Ribosomal-protein-alanine N-acetyltransferase from Beutenbergiaceae poses a mixed chemical problem. The site combines positively charged arginines, greasy aromatic rings and loops whose backbone groups can form hydrogen bonds, so a binder must reconcile charge, shape and polarity on one surface. Here the binder is a 69-residue minibinder. All structures and binding outcomes below come from computation, and none has been measured.

Target sequence: MWPTRITDGRLELRPLRRRDFREWNELRRRNAAWLQPWEATVPPTEGRPAMTFGQWIRESNRAARAGQSRPWAVWLEGRLVGQVTVTGITRGSLSSAAIGYWISRDVAGRGITPRAVALAVDDCFGTLGLHRVEINIRPENAASLRVVAKLGLRDEGVRKAYLHIQGHWADHRTFAITAEEVTGTMVERLEANLAAAAAAAAAAAAVPAAPEPREIPGS

Starting binder: DDDDDDDDDDDQKEQAEQLKATRKFAEENGYDFEEVLSKFRTLHGQNPGNFDPEAILEQVKREIEEEEQ

Predicted starting complex, target first:
Amino acid sequence: MWPTRITDGRLELRPLRRRDFREWNELRRRNAAWLQPWEATVPPTEGRPAMTFGQWIRESNRAARAGQSRPWAVWLEGRLVGQVTVTGITRGSLSSAAIGYWISRDVAGRGITPRAVALAVDDCFGTLGLHRVEINIRPENAASLRVVAKLGLRDEGVRKAYLHIQGHWADHRTFAITAEEVTGTMVERLEANLAAAAAAAAAAAAVPAAPEPREIPGS
Amino acid sequence: DDDDDDDDDDDQKEQAEQLKATRKFAEENGYDFEEVLSKFRTLHGQNPGNFDPEAILEQVKREIEEEEQ
Repeated sequence: MWPTRITDGRLELRPLRRRDFREWNELRRRNAAWLQPWEATVPPTEGRPAMTFGQWIRESNRAARAGQSRPWAVWLEGRLVGQVTVTGITRGSLSSAAIGYWISRDVAGRGITPRAVALAVDDCFGTLGLHRVEINIRPENAASLRVVAKLGLRDEGVRKAYLHIQGHWADHRTFAITAEEVTGTMVERLEANLAAAAAAAAAAAAVPAAPEPREIPGS
Repeated sequence: DDDDDDDDDDDQKEQAEQLKATRKFAEENGYDFEEVLSKFRTLHGQNPGNFDPEAILEQVKREIEEEEQ
């Protein structure tokens, strides 16, 4: 069913609407330099005409209703802060989708992205009934790599020249997880992983500091 | 239902605003209008999530300047 929304405390995944045009443009403008190195582009050989925002929203909703994608925007306390998009939904023997995501720089590093992605994966395994989800990340994108590490996705290697970015085809690392690998929900898996990381950090901090160098007696 | 009529009006308004921004930009920088408009449309189509004319026109400026080298 589309449109649909997912709410988790102050966080909401819901689709963009035509009335979000100004907020979307403001968000994109202030994050342009932050996002540009990682955003997929359409190669010139595809010959696609530009769309208005309204056309883009209508086409995105049409594709989602057809079961081809789930293009959620990420809302924090009612403010638009990013996107999580399920794409490449393939049924049959593969039963898989890919997830792309980005978050605004001013809220990055607050755990928002891993939780938003976890919610989307739970929707893929639950509502959509998919077997597998993958995330493809430029090797240089440390922020995105931290997200998949927190979620505990398996590294499946490098796809050479996988997505078009800034005029060229770029290598991506593929991370994946299947429904059978998740006990309970991805949100619960994320929470368990974060708790384990906090416990490990607390144990490391308890290690006594190295002895301080002796002061040299007055010579 | 009949949201299509409102959608067409919104689309035409957005397109008119893009054209106006493109003319102003070409005049302000001394560029050929048809060249700017052609590059604008190409770059806009290559960046499907970007609907801000100023951002797209800044990319047009970079392309024109690179070609003049």

The binder approaches with an acidic N-terminal loop, its first helix, the end of its second helix and the loop that follows. Each trial makes substitutions in the parent sequence, meaning the best design so far, and is compared with it.

## Trial 1: D10E and D11V

If we introduce D10E and D11V in the first helix, the prediction is much looser binding. In the parent, binder D10 only grazes target R18, while D11 packs against and hydrogen-bonds to target T52 and forms a salt bridge with R58. The variant has no reliable pose. Valine offers neither charge nor a side-chain hydrogen bond, making it the likelier cause, though the substitutions are not separated.

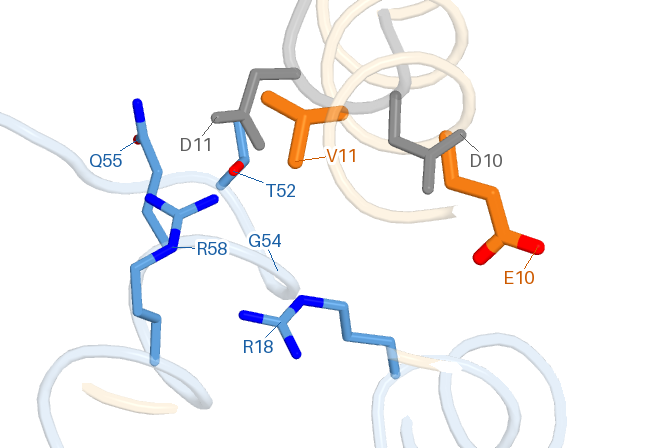
D11V and D10E near target R18, T52 and R58, with old side chains gray, new ones orange and target residues blue. Dashes in these pictures mark polar contacts in a single prediction; the text goes by what most predictions agree on, which may be fewer bonds.

## Trial 2: E14D and G45A

After E14D and G45A, the binder shows a large loss in predicted affinity. Binder E14, in the first helix, lies against target F21 and T52 and hydrogen-bonds to the backbone of F53. G45, in the second helix, only brushes the target around P49. The model cannot place this variant with confidence. Aspartate keeps the charge but is one carbon shorter and may not reach that backbone, although the alanine could also contribute.

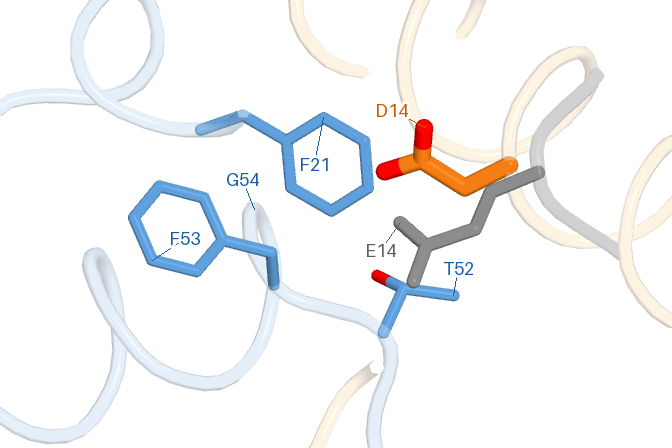
E14D beside target F21, T52 and F53.

## Trial 3: Q46M, G49T and F51W

Q46M, G49T and F51W, when placed in the parent sequence, shift predicted binding very unfavorably. Binder Q46, in the second helix, pairs backbone to backbone with target V42. In the following loop, the G49 backbone hydrogen-bonds to target W24, and F51 packs against T52, F53 and W56. No dependable pose emerges. Threonine may restrict the loop, or tryptophan may be too large for the phenylalanine's place.

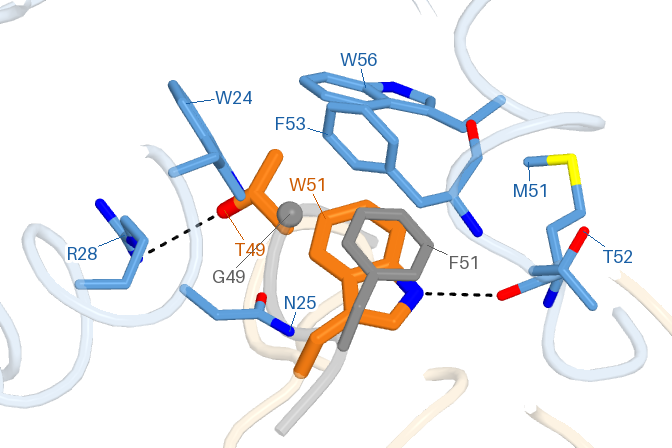
F51W and G49T among target W24, T52, F53 and W56.

## Trial 4: Q59M

With Q59M, predicted target binding is enhanced. Binder position 59, in the third helix, makes no lasting target contact as either glutamine or methionine, so the contacts do not explain the gain. An effect on the binder's own fold is possible. Q59M joins the parent sequence.

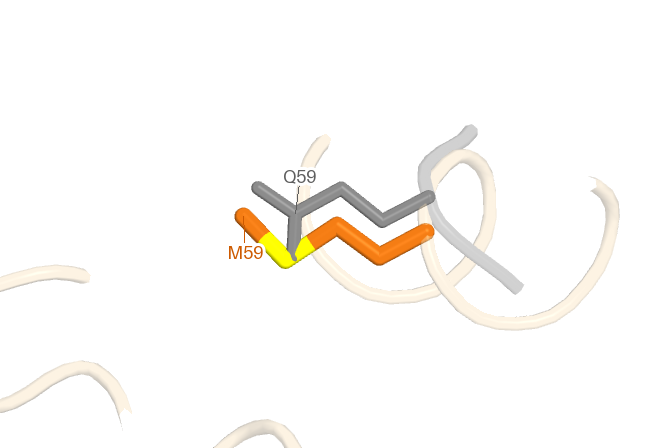
Q59M, with no target residue close enough to draw.

## Trial 5: D8T and Q15K

From what the model says, D8T with Q15K likely enhances binding. Binder position 8, in the N-terminal loop, has no persistent contact either way, and K15 in the first helix rests on target T52 as glutamine did. Elsewhere, binder F51 gains packing on target W24 but loses its backbone hydrogen bond to N25. Binder D7 loses its salt bridge with target R18, and E14 its packing on F53. The richer aromatic packing may help, but neither substitution can be credited alone. Both are carried forward.

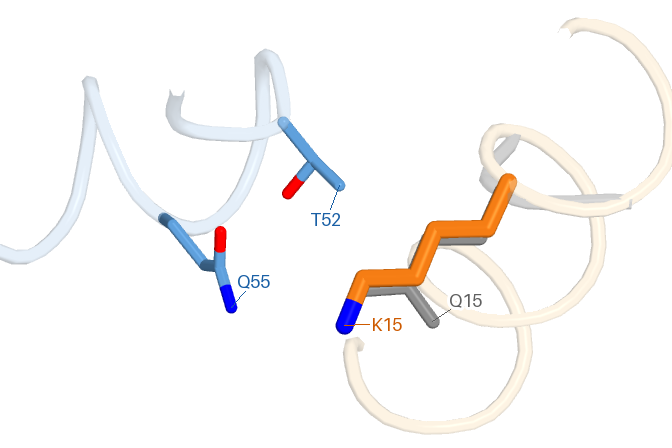
Q15K next to target T52 and Q55.

## Trial 6: D7L

All told, the D7L variant is predicted to bind the target more weakly. Binder D7, in the N-terminal loop, forms a salt bridge with target R58, which leucine merely skims. Binder F51 also loses its packing on target W24. In this background, leucine appears to give up a charge pair without finding a surface to cover. The parent is unchanged.

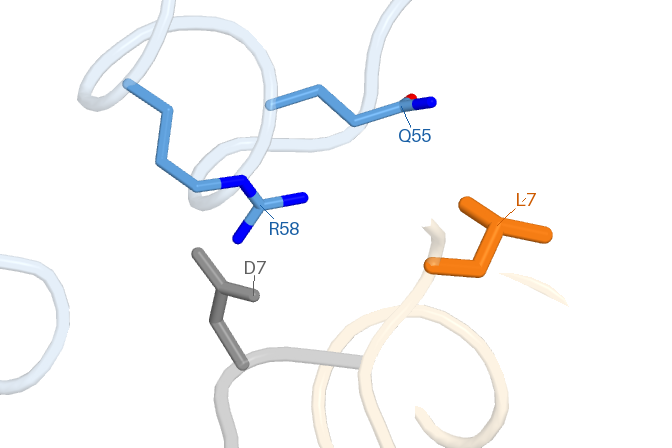
D7L near target Q55 and R58, with the old binder laid onto the new pose.

## Trial 7: D3Y and E14R

If we introduce D3Y and E14R, the model gives far looser binding. Binder D3, near the N terminus, hardly reaches target R58, whereas Y3 settles on target P3, P15, L16 and R17, with a backbone hydrogen bond to N61. Binder R14 still touches target F21, but loses the glutamate's contacts with T52 and F53 and brings positive charge close to R22.

Binder D2 and D11 gain salt bridges with target R19 and R18, respectively, while D11 loses its packing on T52 and F51 its packing on W24. The new contacts apparently cannot make up for those disturbed, and charge repulsion may add to the cost.

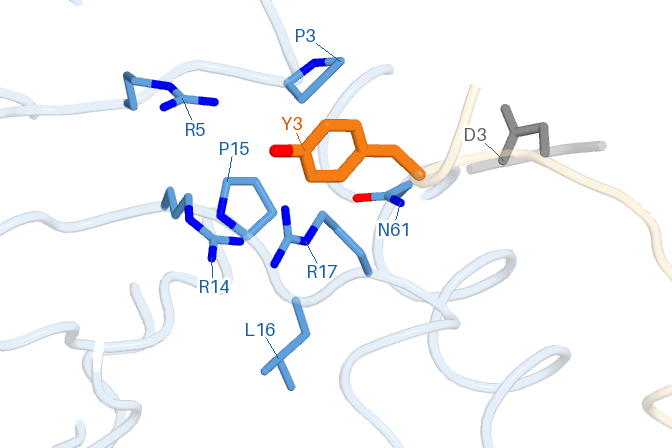
D3Y by target P3, P15, L16, R17 and N61, with the old binder laid onto the new pose.

## Trial 8: D11T

After D11T, the binder shows a steep loss in computed affinity. Threonine still packs against target T52, but the aspartate's hydrogen bond to T52 and salt bridge with R58 are gone. Binder E14 regains packing on target F53, and F51 trades its W24 packing for the backbone hydrogen bond to N25. This lone substitution suggests that position 11 needs its carboxylate, which also fits the result with valine.

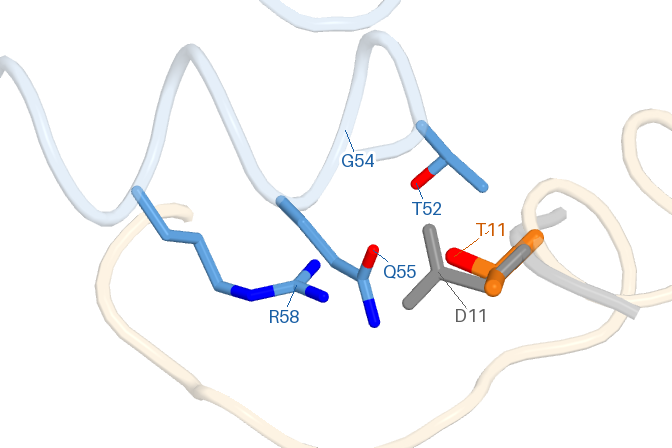
D11T beside target T52 and R58.

## Trial 9: D6W, G49W and D52T

D6W, G49W and D52T, when placed in the parent sequence, shift modelled binding sharply for the worse. All three are binder loop positions. D6 forms a salt bridge with target R18, the G49 backbone bonds to W24, and D52 packs on N25 and pairs with R29. The variant's placement is uncertain. Lost charge pairing and a bulky ring in place of glycine are both plausible causes.

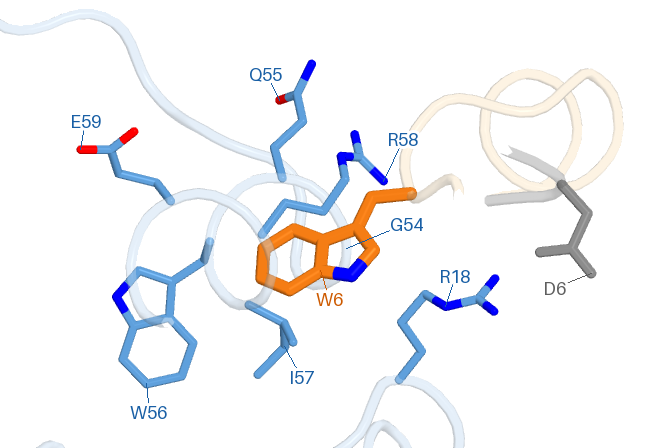
D6W near target R18 and R58, with the variant laid onto the earlier design's pose.

## Trial 10: E14N and K15L

With E14N and K15L, predicted target binding is greatly diminished. Binder L15 packs on target T52 as lysine did. N14 keeps contact with target F21 but loses the T52 packing and the hydrogen bond to the F53 backbone. Binder D10 also loses a salt bridge with target R18, while F51 recovers its backbone bond to N25. As with aspartate and arginine, the result suggests that position 14 needs glutamate's combination of reach and hydrogen-bond acceptance, although it never changes alone.

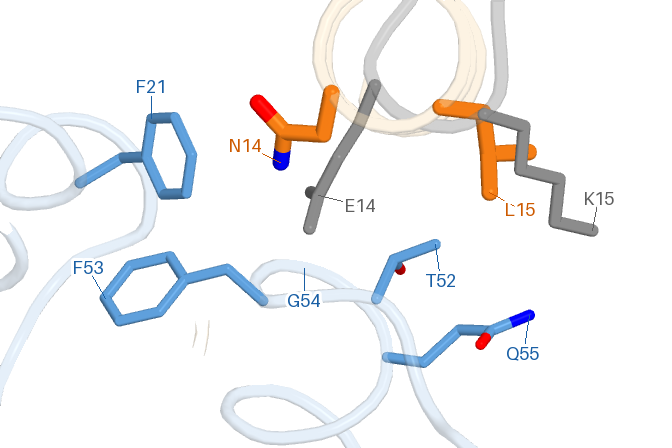
E14N and K15L near target F21, T52 and F53.

## Trial 11: D11N, Q46L and D52A

From what the model says, combining D11N, Q46L and D52A likely diminishes binding severely. Asparagine has aspartate's shape but cannot form the salt bridge with target R58, and alanine cannot pair with R29. Binder Q46 bonds to target V42 through its backbone, which leucine could in principle preserve. With no trustworthy pose, blaming the lost charges remains an inference.

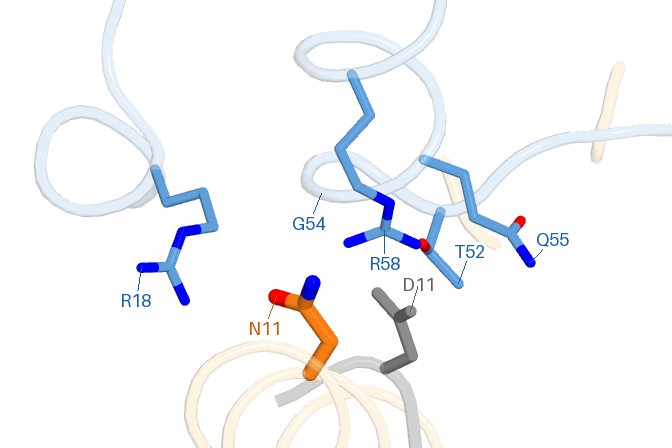
D11N near target T52 and R58, with the variant laid onto the earlier design's pose.

## Trial 12: G49V and R62M

All told, the G49V and R62M variant is expected to bind far more weakly. Binder R62, in the third helix, only glances off target Q36, while the G49 backbone bonds to W24. The model finds no convincing pose. Threonine, tryptophan and valine at position 49 all accompany large losses, so the loop may need glycine's small size or backbone freedom.

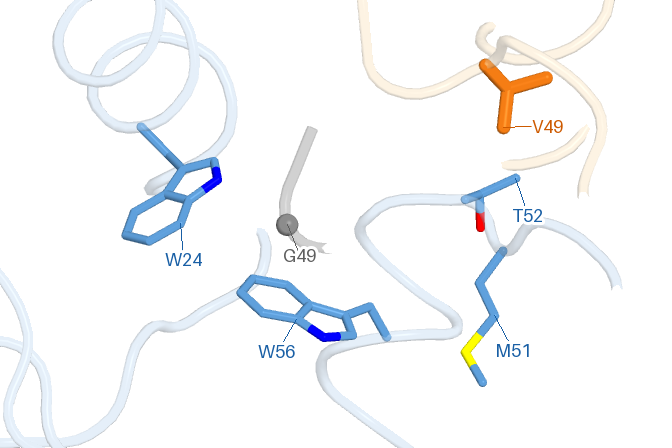
G49V near target W24 and W56, with the variant laid onto the earlier design's pose.

## Trial 13: P48V and F51M

If we introduce P48V and F51M, we see much looser predicted binding. Binder P48 rests on target V42, and F51 nestles against W24, T52, F53 and W56. The variant cannot be placed reliably. Both replacements are hydrophobic, so shape may matter here: valine lacks proline's backbone constraint, and methionine lacks a flat ring.

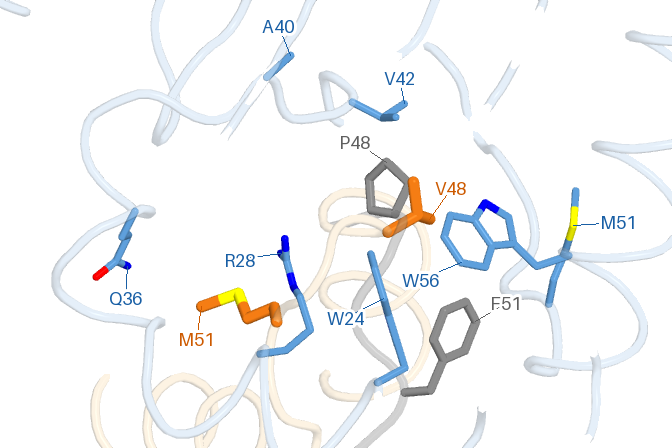
F51M and P48V near target W24, V42 and W56, with the variant laid onto the earlier design's pose.

## Trial 14: D7L, G45A and A55I

After D7L, G45A and A55I, the binder shows a gain in predicted affinity. Binder L7 gives up the salt bridge with target R58 but now packs on Q55. A45 packs on target P49, which glycine only brushed. In the third helix, I55 reaches target R28 and R29, probably along their nonpolar stems, where alanine had no steady contact. Binder H44 loses its hydrogen bond to the target M51 backbone.

Since D7L alone is unfavorable, the gain plausibly comes from the other substitutions or from the combination. The tolerance of G45A here also points toward E14D as the problem in trial 2. All three are carried forward.

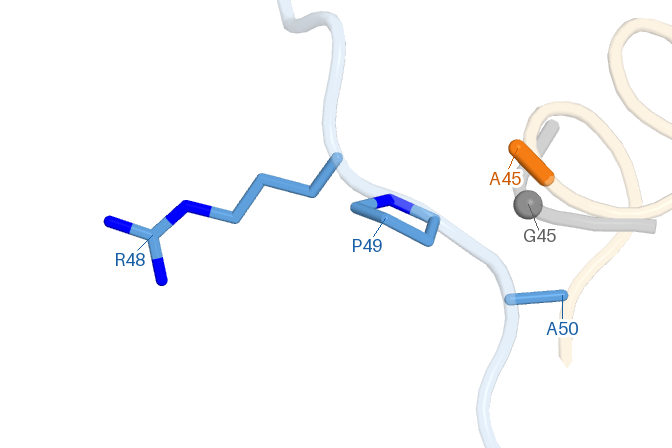
G45A beside target R48, P49 and A50.

## Trial 15: R62E, E66A and E68Q

R62E, E66A and E68Q, when placed in the parent sequence, leave predicted binding about where it was. These third-helix positions have no sustained target contact before or after, which fits the lack of effect. The substitutions are not kept.

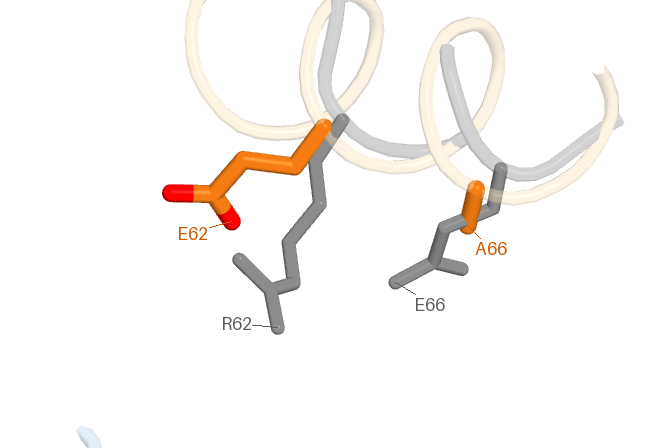
R62E and E66A, with no target residue close enough to draw.

## What the target wants

The best design comes from trial 14 and carries D7L, D8T, Q15K, G45A, A55I and Q59M. It is predicted to bind far better than the starting binder, with a confidently modelled interface.

Final binder: DDDDDDLTDDDQKEKAEQLKATRKFAEENGYDFEEVLSKFRTLHAQNPGNFDPEIILEMVKREIEEEEQ

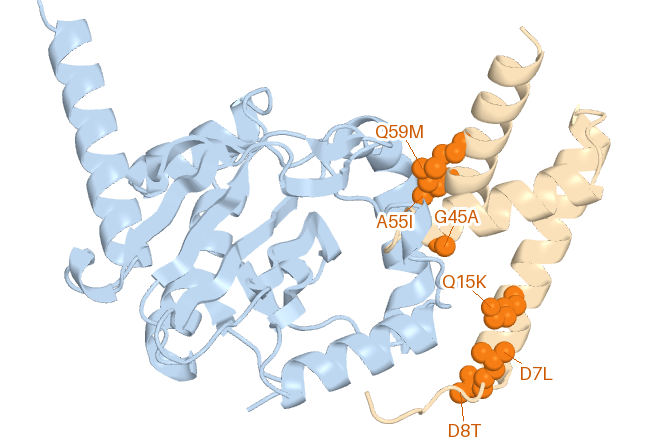
The final complex, with the target pale blue, the binder pale orange and side chains that differ from the start as orange spheres.

The predictions favor acidic side chains at specific places. The clearest case is binder D11, which engages target T52 and R58. Binder E14 appears to need its full length to reach the target F53 backbone, and D52 and E54 pair with target R29.

They also favor preserving the binder's central loop, with P48 on target V42, glycine at 49 bonding to W24, and phenylalanine at 51 against W24, T52, F53 and W56. This evidence comes from combined substitutions and is less certain for any one position. Nearby, binder Q46 bonds backbone to backbone with target V42, and N50 hydrogen-bonds to R28. Nonpolar packing from binder A45 on target P49 and I55 on R28 and R29 accompanies a predicted gain.

The predictions argue against neutralizing position 11, shortening position 14 or reversing its charge, adding a side chain at 49, reshaping F51, or removing the charge at 7 without compensating packing.